A tryptophan on one of the target's helices is our landmark today, a broad aromatic ring with a glutamate as its next-door neighbor. The target is a DUF2262 domain-containing protein from Brachyspira hampsonii, possibly just one domain of it, and the binder is a nanobody of 121 residues. Every complex I describe is a computed model, and every outcome is a prediction drawn from such models, with nothing measured.

Here is the target: MNIKKTVTDFLIDKQCLELAQEWVITNEQIDENTYKNQSGELITIPIKEEDFFNAIYIDTILIDFDEDETRPDTTLHILFEPDYFKHHSLIIYIDGERNIEYGDIAG

And here is the starting nanobody: EVQLVESGGGTVQPGGSLRLSCEVSGTIVSNNPMGWDRQAPGKQRELVATIFSLGFTSYADSVKGRFAISRDKDKNTVYLEMNNLKPEDTAVYYCDVYEFDSSSGRFRRSWGQGTQVTVSS

Folding the sequences together gives this model.
Amino acid sequence: MNIKKTVTDFLIDKQCLELAQEWVITNEQIDENTYKNQSGELITIPIKEEDFFNAIYIDTILIDFDEDETRPDTTLHILFEPDYFKHHSLIIYIDGERNIEYGDIAG
Amino acid sequence: EVQLVESGGGTVQPGGSLRLSCEVSGTIVSNNPMGWDRQAPGKQRELVATIFSLGFTSYADSVKGRFAISRDKDKNTVYLEMNNLKPEDTAVYYCDVYEFDSSSGRFRRSWGQGTQVTVSS
Repeated sequence: MNIKKTVTDFLIDKQCLELAQEWVITNEQIDENTYKNQSGELITIPIKEEDFFNAIYIDTILIDFDEDETRPDTTLHILFEPDYFKHHSLIIYIDGERNIEYGDIAG
Repeated sequence: EVQLVESGGGTVQPGGSLRLSCEVSGTIVSNNPMGWDRQAPGKQRELVATIFSLGFTSYADSVKGRFAISRDKDKNTVYLEMNNLKPEDTAVYYCDVYEFDSSSGRFRRSWGQGTQVTVSS
């Protein structure tokens, strides 16, 4: 139960890597396949799955315990290094039955 | 093949509003990231607003809260609503689309001829 790996697999399965590429290509283009994000970091398209996985970090974990519930409701704010989403966070909800859903992209 | 035609530009007073339209042919607006750039005389081109394939939006800080990007699938059209316009918003506005080219494995950007927006008293 590695939460980072579980979240990463979910994001890849739900087209998050493709979405990241859409966001990256709206940055300044440096050459044919390379873009510079708002922090000056260079990102090459296509983004490899291993690079996507290594870029993920969980910035914020909000846990809401219910007195009757055996598992918490959890909200994750996810950021990337290098940043793919122009300083926006991915927000993911994990409910008490361990279902994972997209919440939002917020910046 | 892809053509983008901007319209709706004009001259307005500060505080006024305009709605830009971008009619698209040769591709489907809901399947691709689309956006609006602007370029004022003597300035570098600036990305203003983007709408992504899943409906998420992003804005330049200078226009947040004043501009809104949207699209109409039935008309294959993208819009930019511009409110509380300022002289600094004076520029030629270009509509953009970003398409994945499966034959080259690269994204291709296309844009239209632009439409002039002038904010002056």

Numbering runs sequentially along each chain, with no antibody scheme. Our tryptophan is the target's Trp23, in a helical stretch with Leu19, Glu22, Ile25 and Thr26. The binder's CDR2 loop covers Leu19, Glu22 and Trp23, while CDR3 meets Ile25 and Thr26. Each mutant is built on, and compared with, the best design so far, which I call the template.

We begin with S58D+R106Y. Ser58 in CDR2 rests on the target's Trp23, and Arg106 in CDR3 forms a salt bridge with the target's Glu32. This mutant is predicted to bind much more strongly, and it becomes the template. Asp58 keeps the Trp23 contact and adds a salt bridge to the target's Lys86 and a hydrogen bond to its His88. Tyr106 gives up the old salt bridge and lies against the target's Glu32 and Asn33. A carboxylate suits those partners of Asp58, but we cannot divide the credit between the mutations.

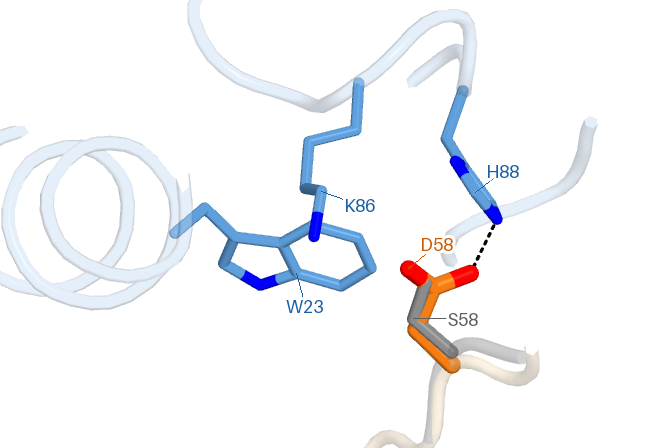
S58D beside the target's Trp23, Lys86 and His88, with the old side chain gray, the new one orange and target residues blue. Only one of the repeated predictions is pictured each time, with dashes for its possible hydrogen bonds; the discussion ignores those that don't recur across predictions.

Now take F52Y+D58N+F107V. Phe52 in CDR2 lies across the target's Glu22, Trp23 and Thr26, Asp58 has the partners we just met, and Phe107 in CDR3 touches the target's Ile25 and Ile45. When this mutant is modeled, the complex is severely destabilized. No reliable pose emerges, so we have no new contacts to read. The added hydroxyl, the lost charge or the smaller side chain at 107 could each contribute.

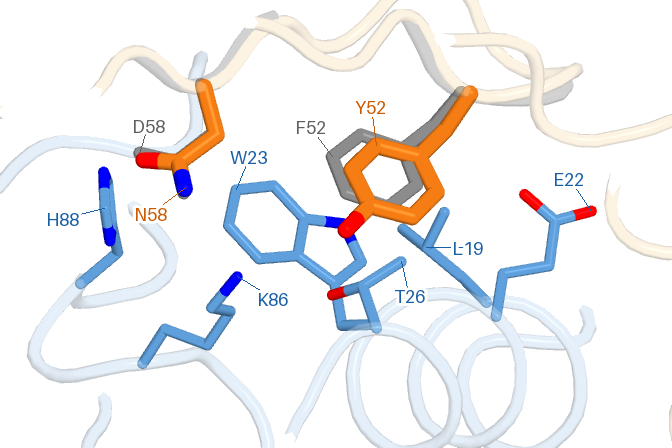
F52Y and D58N laid onto the template's pose, near the target's Glu22, Trp23, Lys86 and His88.

D58T+Y106P replaces the aspartate facing the target's Lys86 and His88, and the tyrosine on its Glu32 and Asn33. There is reason to expect far weaker binding. The model cannot place this binder with confidence. Threonine has no charge to offer the lysine, and proline may distort CDR3.

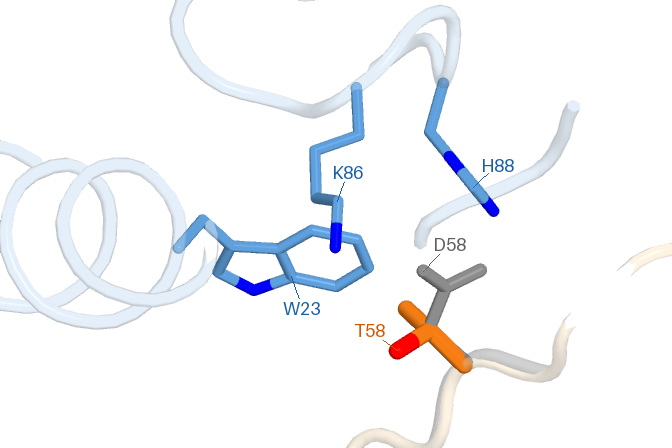
D58T superimposed on the template's pose, with the target's Trp23, Lys86 and His88.

F52N+F107M changes two phenylalanines, one over the target's Trp23 and its neighbors, the other on its Ile25 and Ile45. The bottom line is much poorer predicted binding. Again the pose is uncertain. Both loops lose a ring, which may cost too much nonpolar contact at once.

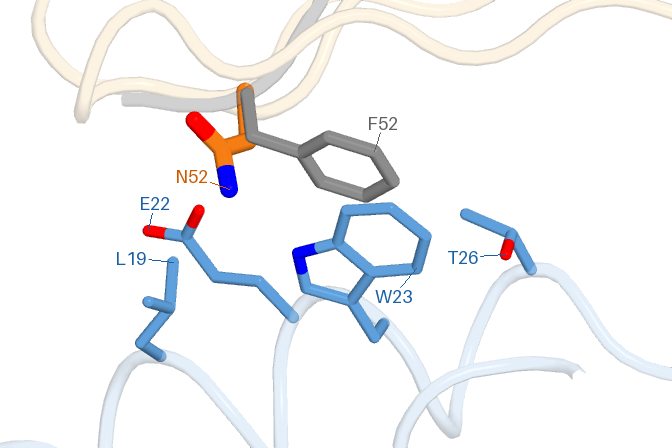
F52N placed on the template's pose, among the target's Leu19, Glu22, Trp23 and Thr26.

F52S+F107W changes the same two rings, with the same target partners. This mutant is predicted to bind about as well as the template, which we keep. Ser52 only grazes the target's Leu19, Glu22 and Trp23, and Trp107 touches Ile25 but not Ile45. Nearby, the binder's Thr50 reaches the target's Thr26, and its Phe56 shifts onto Trp23. So a ring at 52 is not indispensable, perhaps because its neighbors or the tryptophan compensate.

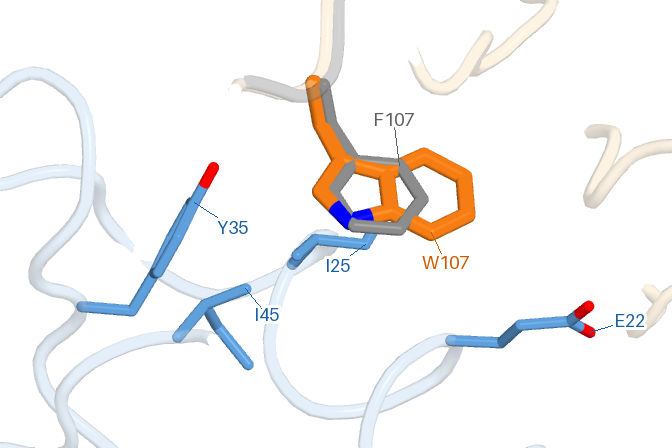
F107W with the target's Glu22, Ile25, Tyr35 and Ile45.

Next is S53T+F107W. Ser53 in CDR2 hydrogen-bonds to the target's Glu22 through both backbone and side chain, and Phe107 sits on the target's two isoleucines. This mutant is expected to bind more strongly, and we carry both mutations forward. Thr53 keeps the hydrogen bonds and also presses against Glu22, plausibly thanks to its extra methyl group. Trp107 rests on Ile25. In this model the binder loses the Phe52 contact with Thr26 and the Asp58 salt bridge, so contacts only partly explain the gain.

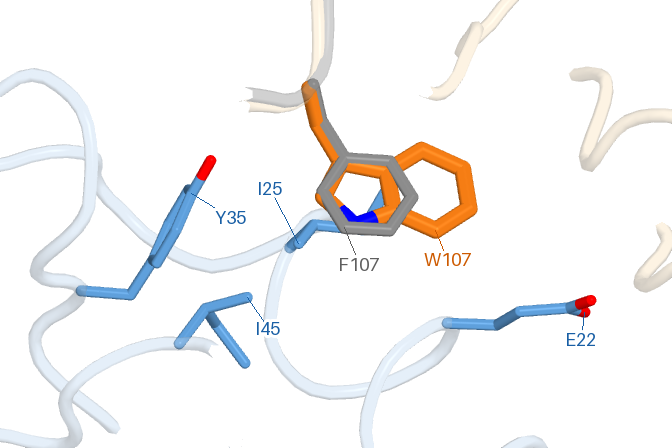
F107W shown against the target's Glu22, Ile25, Tyr35 and Ile45.

In L54R+Y98I+E99I, neither Leu54 in CDR2 nor Glu99 in CDR3 has a steady partner to begin with, while Tyr98 in CDR3 touches the target's Ile25 and Thr26. In the modeling, the complex is stabilized, and this triple mutant is our new template. Arg54 lies along the target's Leu19 and hydrogen-bonds to the backbone of its Lys14 and Gln15. Arginine suits that job, with a long nonpolar stem and a tip that donates hydrogen bonds. Ile98 keeps the tyrosine's partners, and Ile99 finds none. The binder's Phe52 regains Thr26, Phe56 gains Trp23, and Arg109 bonds to the Thr26 backbone, so the benefit may be spread around.

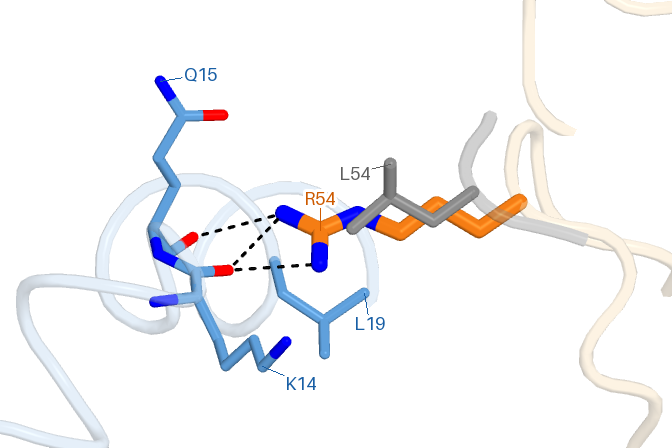
L54R next to the target's Lys14, Gln15 and Leu19.

Consider Y106R+W107F, which restores two starting residues. In this template Tyr106 touches the target's Glu32, and Trp107 rests on its Ile25 with a backbone hydrogen bond to its Gln29. We have reason to expect weaker binding. Arg106 recovers the Glu32 salt bridge, while Phe107 keeps Ile25 but loses the Gln29 bond. Apparently that charge pair does not repay what is given up.

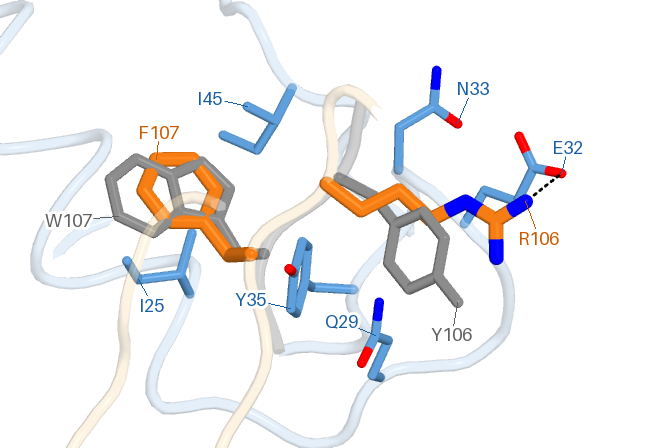
W107F and Y106R near the target's Ile25, Gln29, Glu32 and Asn33.

F52E+F56I+R109S alters Phe52 over the central helix, Phe56 on the target's Leu19, Trp23 and Ile105, and Arg109 in CDR3, which bonds to the target's Thr26 backbone. The predicted result is far poorer binding. No trustworthy pose is found. A glutamate at 52 might be repelled by the target's Glu22, though the other mutations could matter as much.

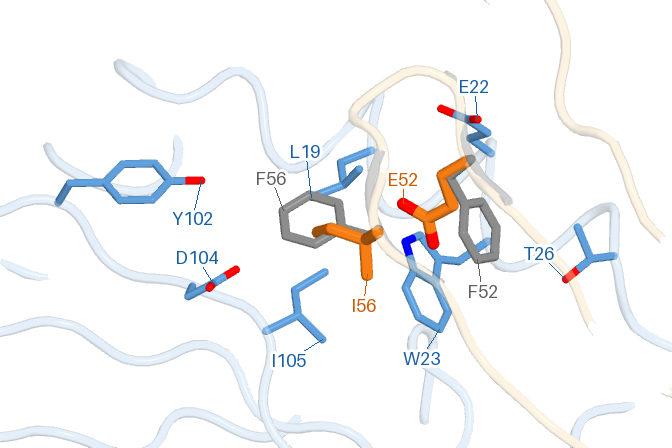
F56I and F52E overlaid on the template's pose, with the target's Leu19, Glu22, Trp23 and Ile105.

With R54P+Y106R, we replace the arginine that holds the target's backbone at Lys14 and Gln15, and the tyrosine on its Glu32. This is predicted to be a much weaker binder than the template. Pro54 still touches Leu19 but cannot donate hydrogen bonds, and Arg106 meets Glu32 without a salt bridge. The Phe56 contact with Trp23 and the Arg109 bond also disappear, suggesting that the grip loosens across both loops.

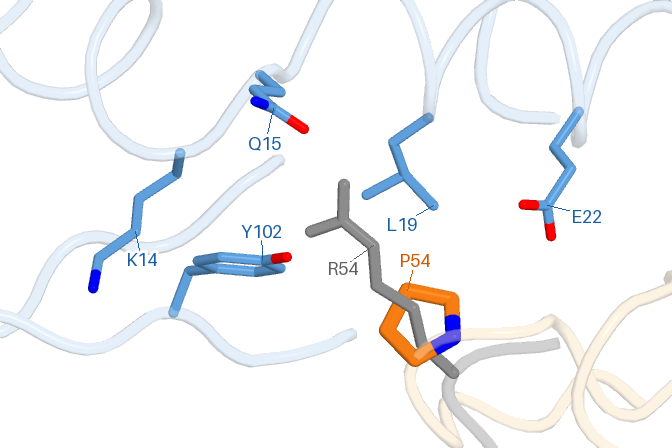
R54P with the target's Lys14, Gln15, Leu19, Glu22 and Tyr102.

R54L+S104T+W107Y changes that same arginine, along with Ser104 in CDR3, which has no steady partner, and Trp107, on the target's Ile25 and Gln29. This mutant is predicted to bind less strongly. Tyr107 keeps both contacts and Thr104 makes none, but Leu54 merely brushes the target's Leu19. The missing hydrogen bonds at 54 are the likeliest cause, although the smaller ring at 107 may contribute.

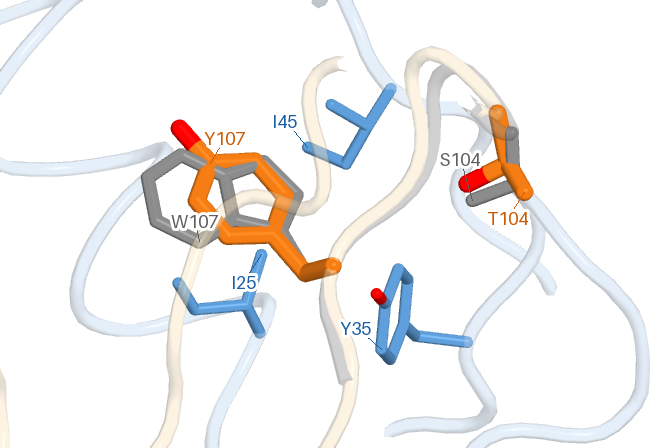
W107Y and S104T, drawn with the target's Ile25, Tyr35 and Ile45.

Now T53S+R109A, where Thr53 holds the target's Glu22 and Arg109 bonds to the backbone of its Thr26. The modeled complex is strongly destabilized, and no dependable pose remains. That is a surprise, since earlier designs dock with Ser53 and without the Arg109 bond. Perhaps this template has come to rely on one or both of these residues.

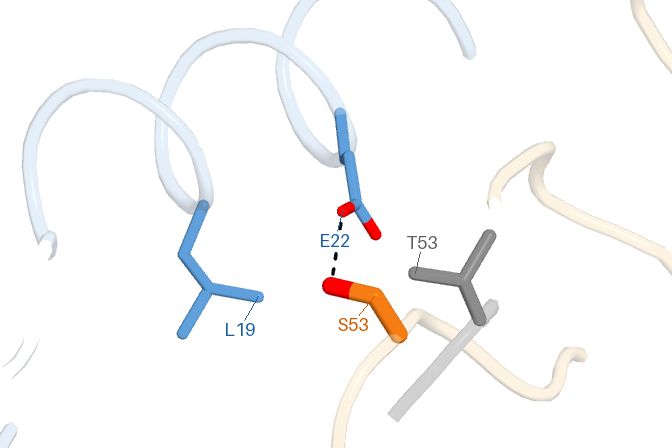
T53S beside the target's Leu19 and Glu22.

F52W+I98T+Y106D involves Phe52 over the target's Trp23, Ile98 on its Ile25 and Thr26, and Tyr106 on its Glu32. Here we should expect much weaker binding. The binder's position is left unresolved. Tryptophan may crowd the helix, threonine offers less nonpolar surface, and aspartate would bring a negative charge toward Glu32.

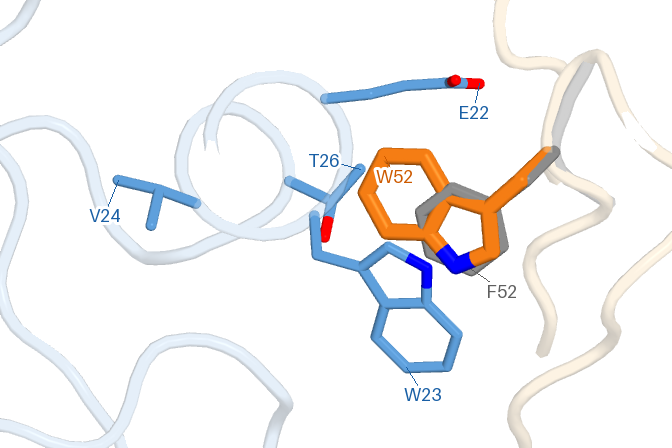
F52W laid onto the template's pose, by the target's Glu22, Trp23, Val24 and Thr26.

F52I+F56V+Y106E swaps the two CDR2 rings around the target's Trp23 and the tyrosine on its Glu32. The prediction comes down to far poorer binding. Ile52 loses the target's Thr26, Val56 loses its Leu19, and Arg54 lets go of its Gln15. Glu106 sits close to the like-charged Glu32. Thinner packing and repulsion probably both count.

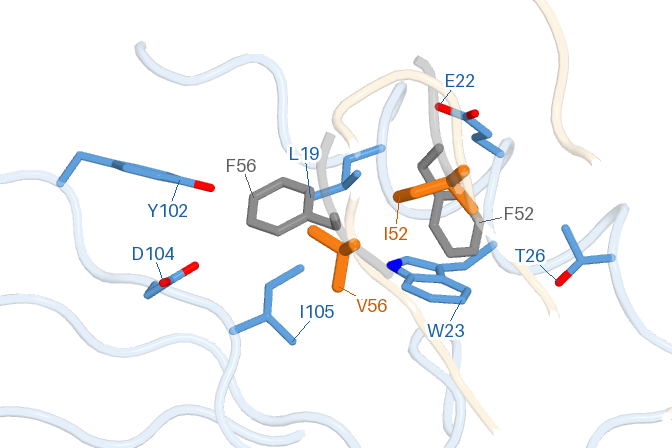
F56V and F52I among the target's Leu19, Glu22, Trp23, Thr26 and Ile105.

I28S+N31S takes us to CDR1, where neither Ile28 nor Asn31 steadily touches the target. In predicted binding, this mutant is essentially no different from the template, which stays. The serines make no steady contact either, presumably because this part of the loop lies outside the interface.

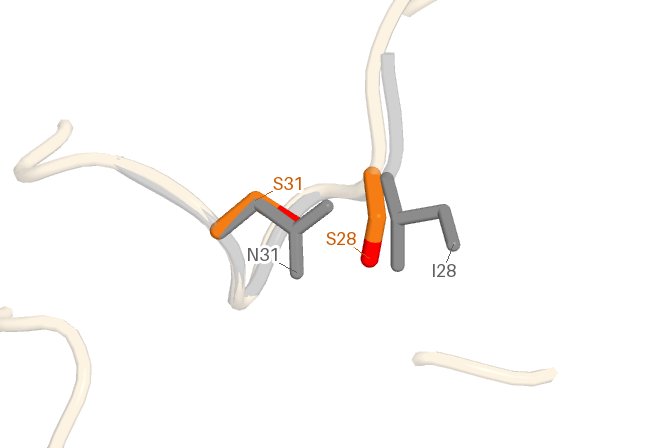
I28S and N31S, with no target residue close enough to draw.

F56I+Y106W replaces Phe56, on the target's Leu19, Trp23 and Ile105, and Tyr106, on its Glu32. This mutant is expected to bind less strongly. Trp106 keeps Glu32, but Ile56 loses all the phenylalanine's partners and touches the target's Tyr102 instead. That points to position 56, where a branched side chain seems unable to span what a flat ring does.

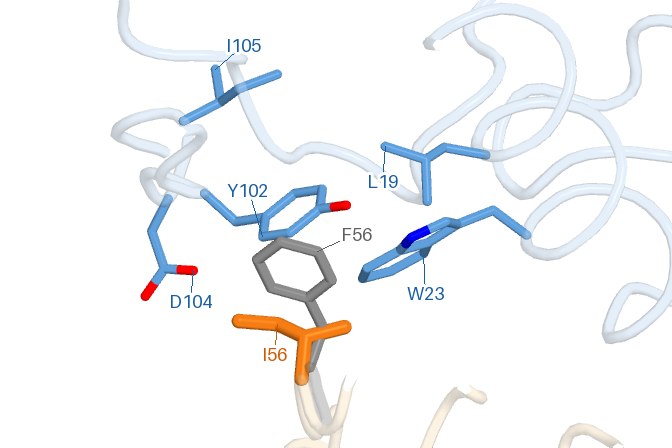
F56I with the target's Leu19, Trp23, Tyr102, Asp104 and Ile105.

The best design overall is therefore the template carrying S53T+L54R+S58D+Y98I+E99I+R106Y+F107W. It is predicted to bind far better than the starting nanobody, with a confidently modeled interface that includes the Asp58 salt bridge.

Here is its sequence: EVQLVESGGGTVQPGGSLRLSCEVSGTIVSNNPMGWDRQAPGKQRELVATIFTRGFTDYADSVKGRFAISRDKDKNTVYLEMNNLKPEDTAVYYCDVIIFDSSSGYWRRSWGQGTQVTVSS

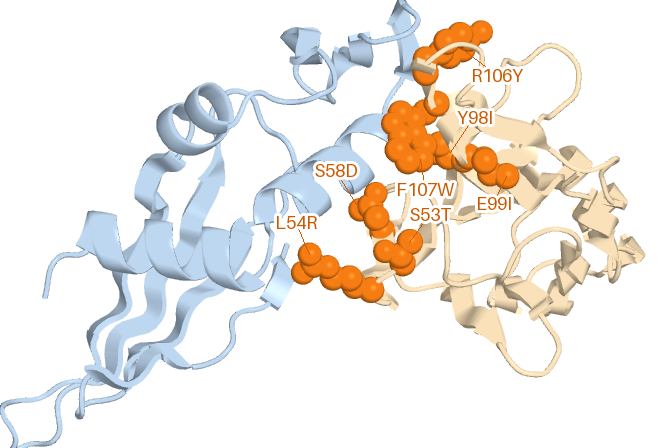
The whole final complex, with the target pale blue, the binder pale orange and the side chains that differ from the start as orange spheres.

So what does this target want? The predictions favor nonpolar cover for its central helix, with phenylalanines at binder positions 52 and 56 around Trp23, and Ile98 and Trp107 on Ile25. Around that core they favor well-placed polar groups: Thr53 for the target's Glu22, Arg54 for its backbone at Lys14 and Gln15, Asp58 for its Lys86 and His88, and Arg109 for its Thr26 backbone. Facing the target's Glu32, they lean toward tyrosine at 106, even over an arginine that can form a salt bridge.

They argue against acidic residues at 52 or 106, proline at 54 or 106, smaller branched side chains at 56, and dropping the charge at 58, while binder positions 28 and 31 look tolerant. Every mutation here comes with at least one other, so these predicted preferences are firmer for the combinations than for any single residue.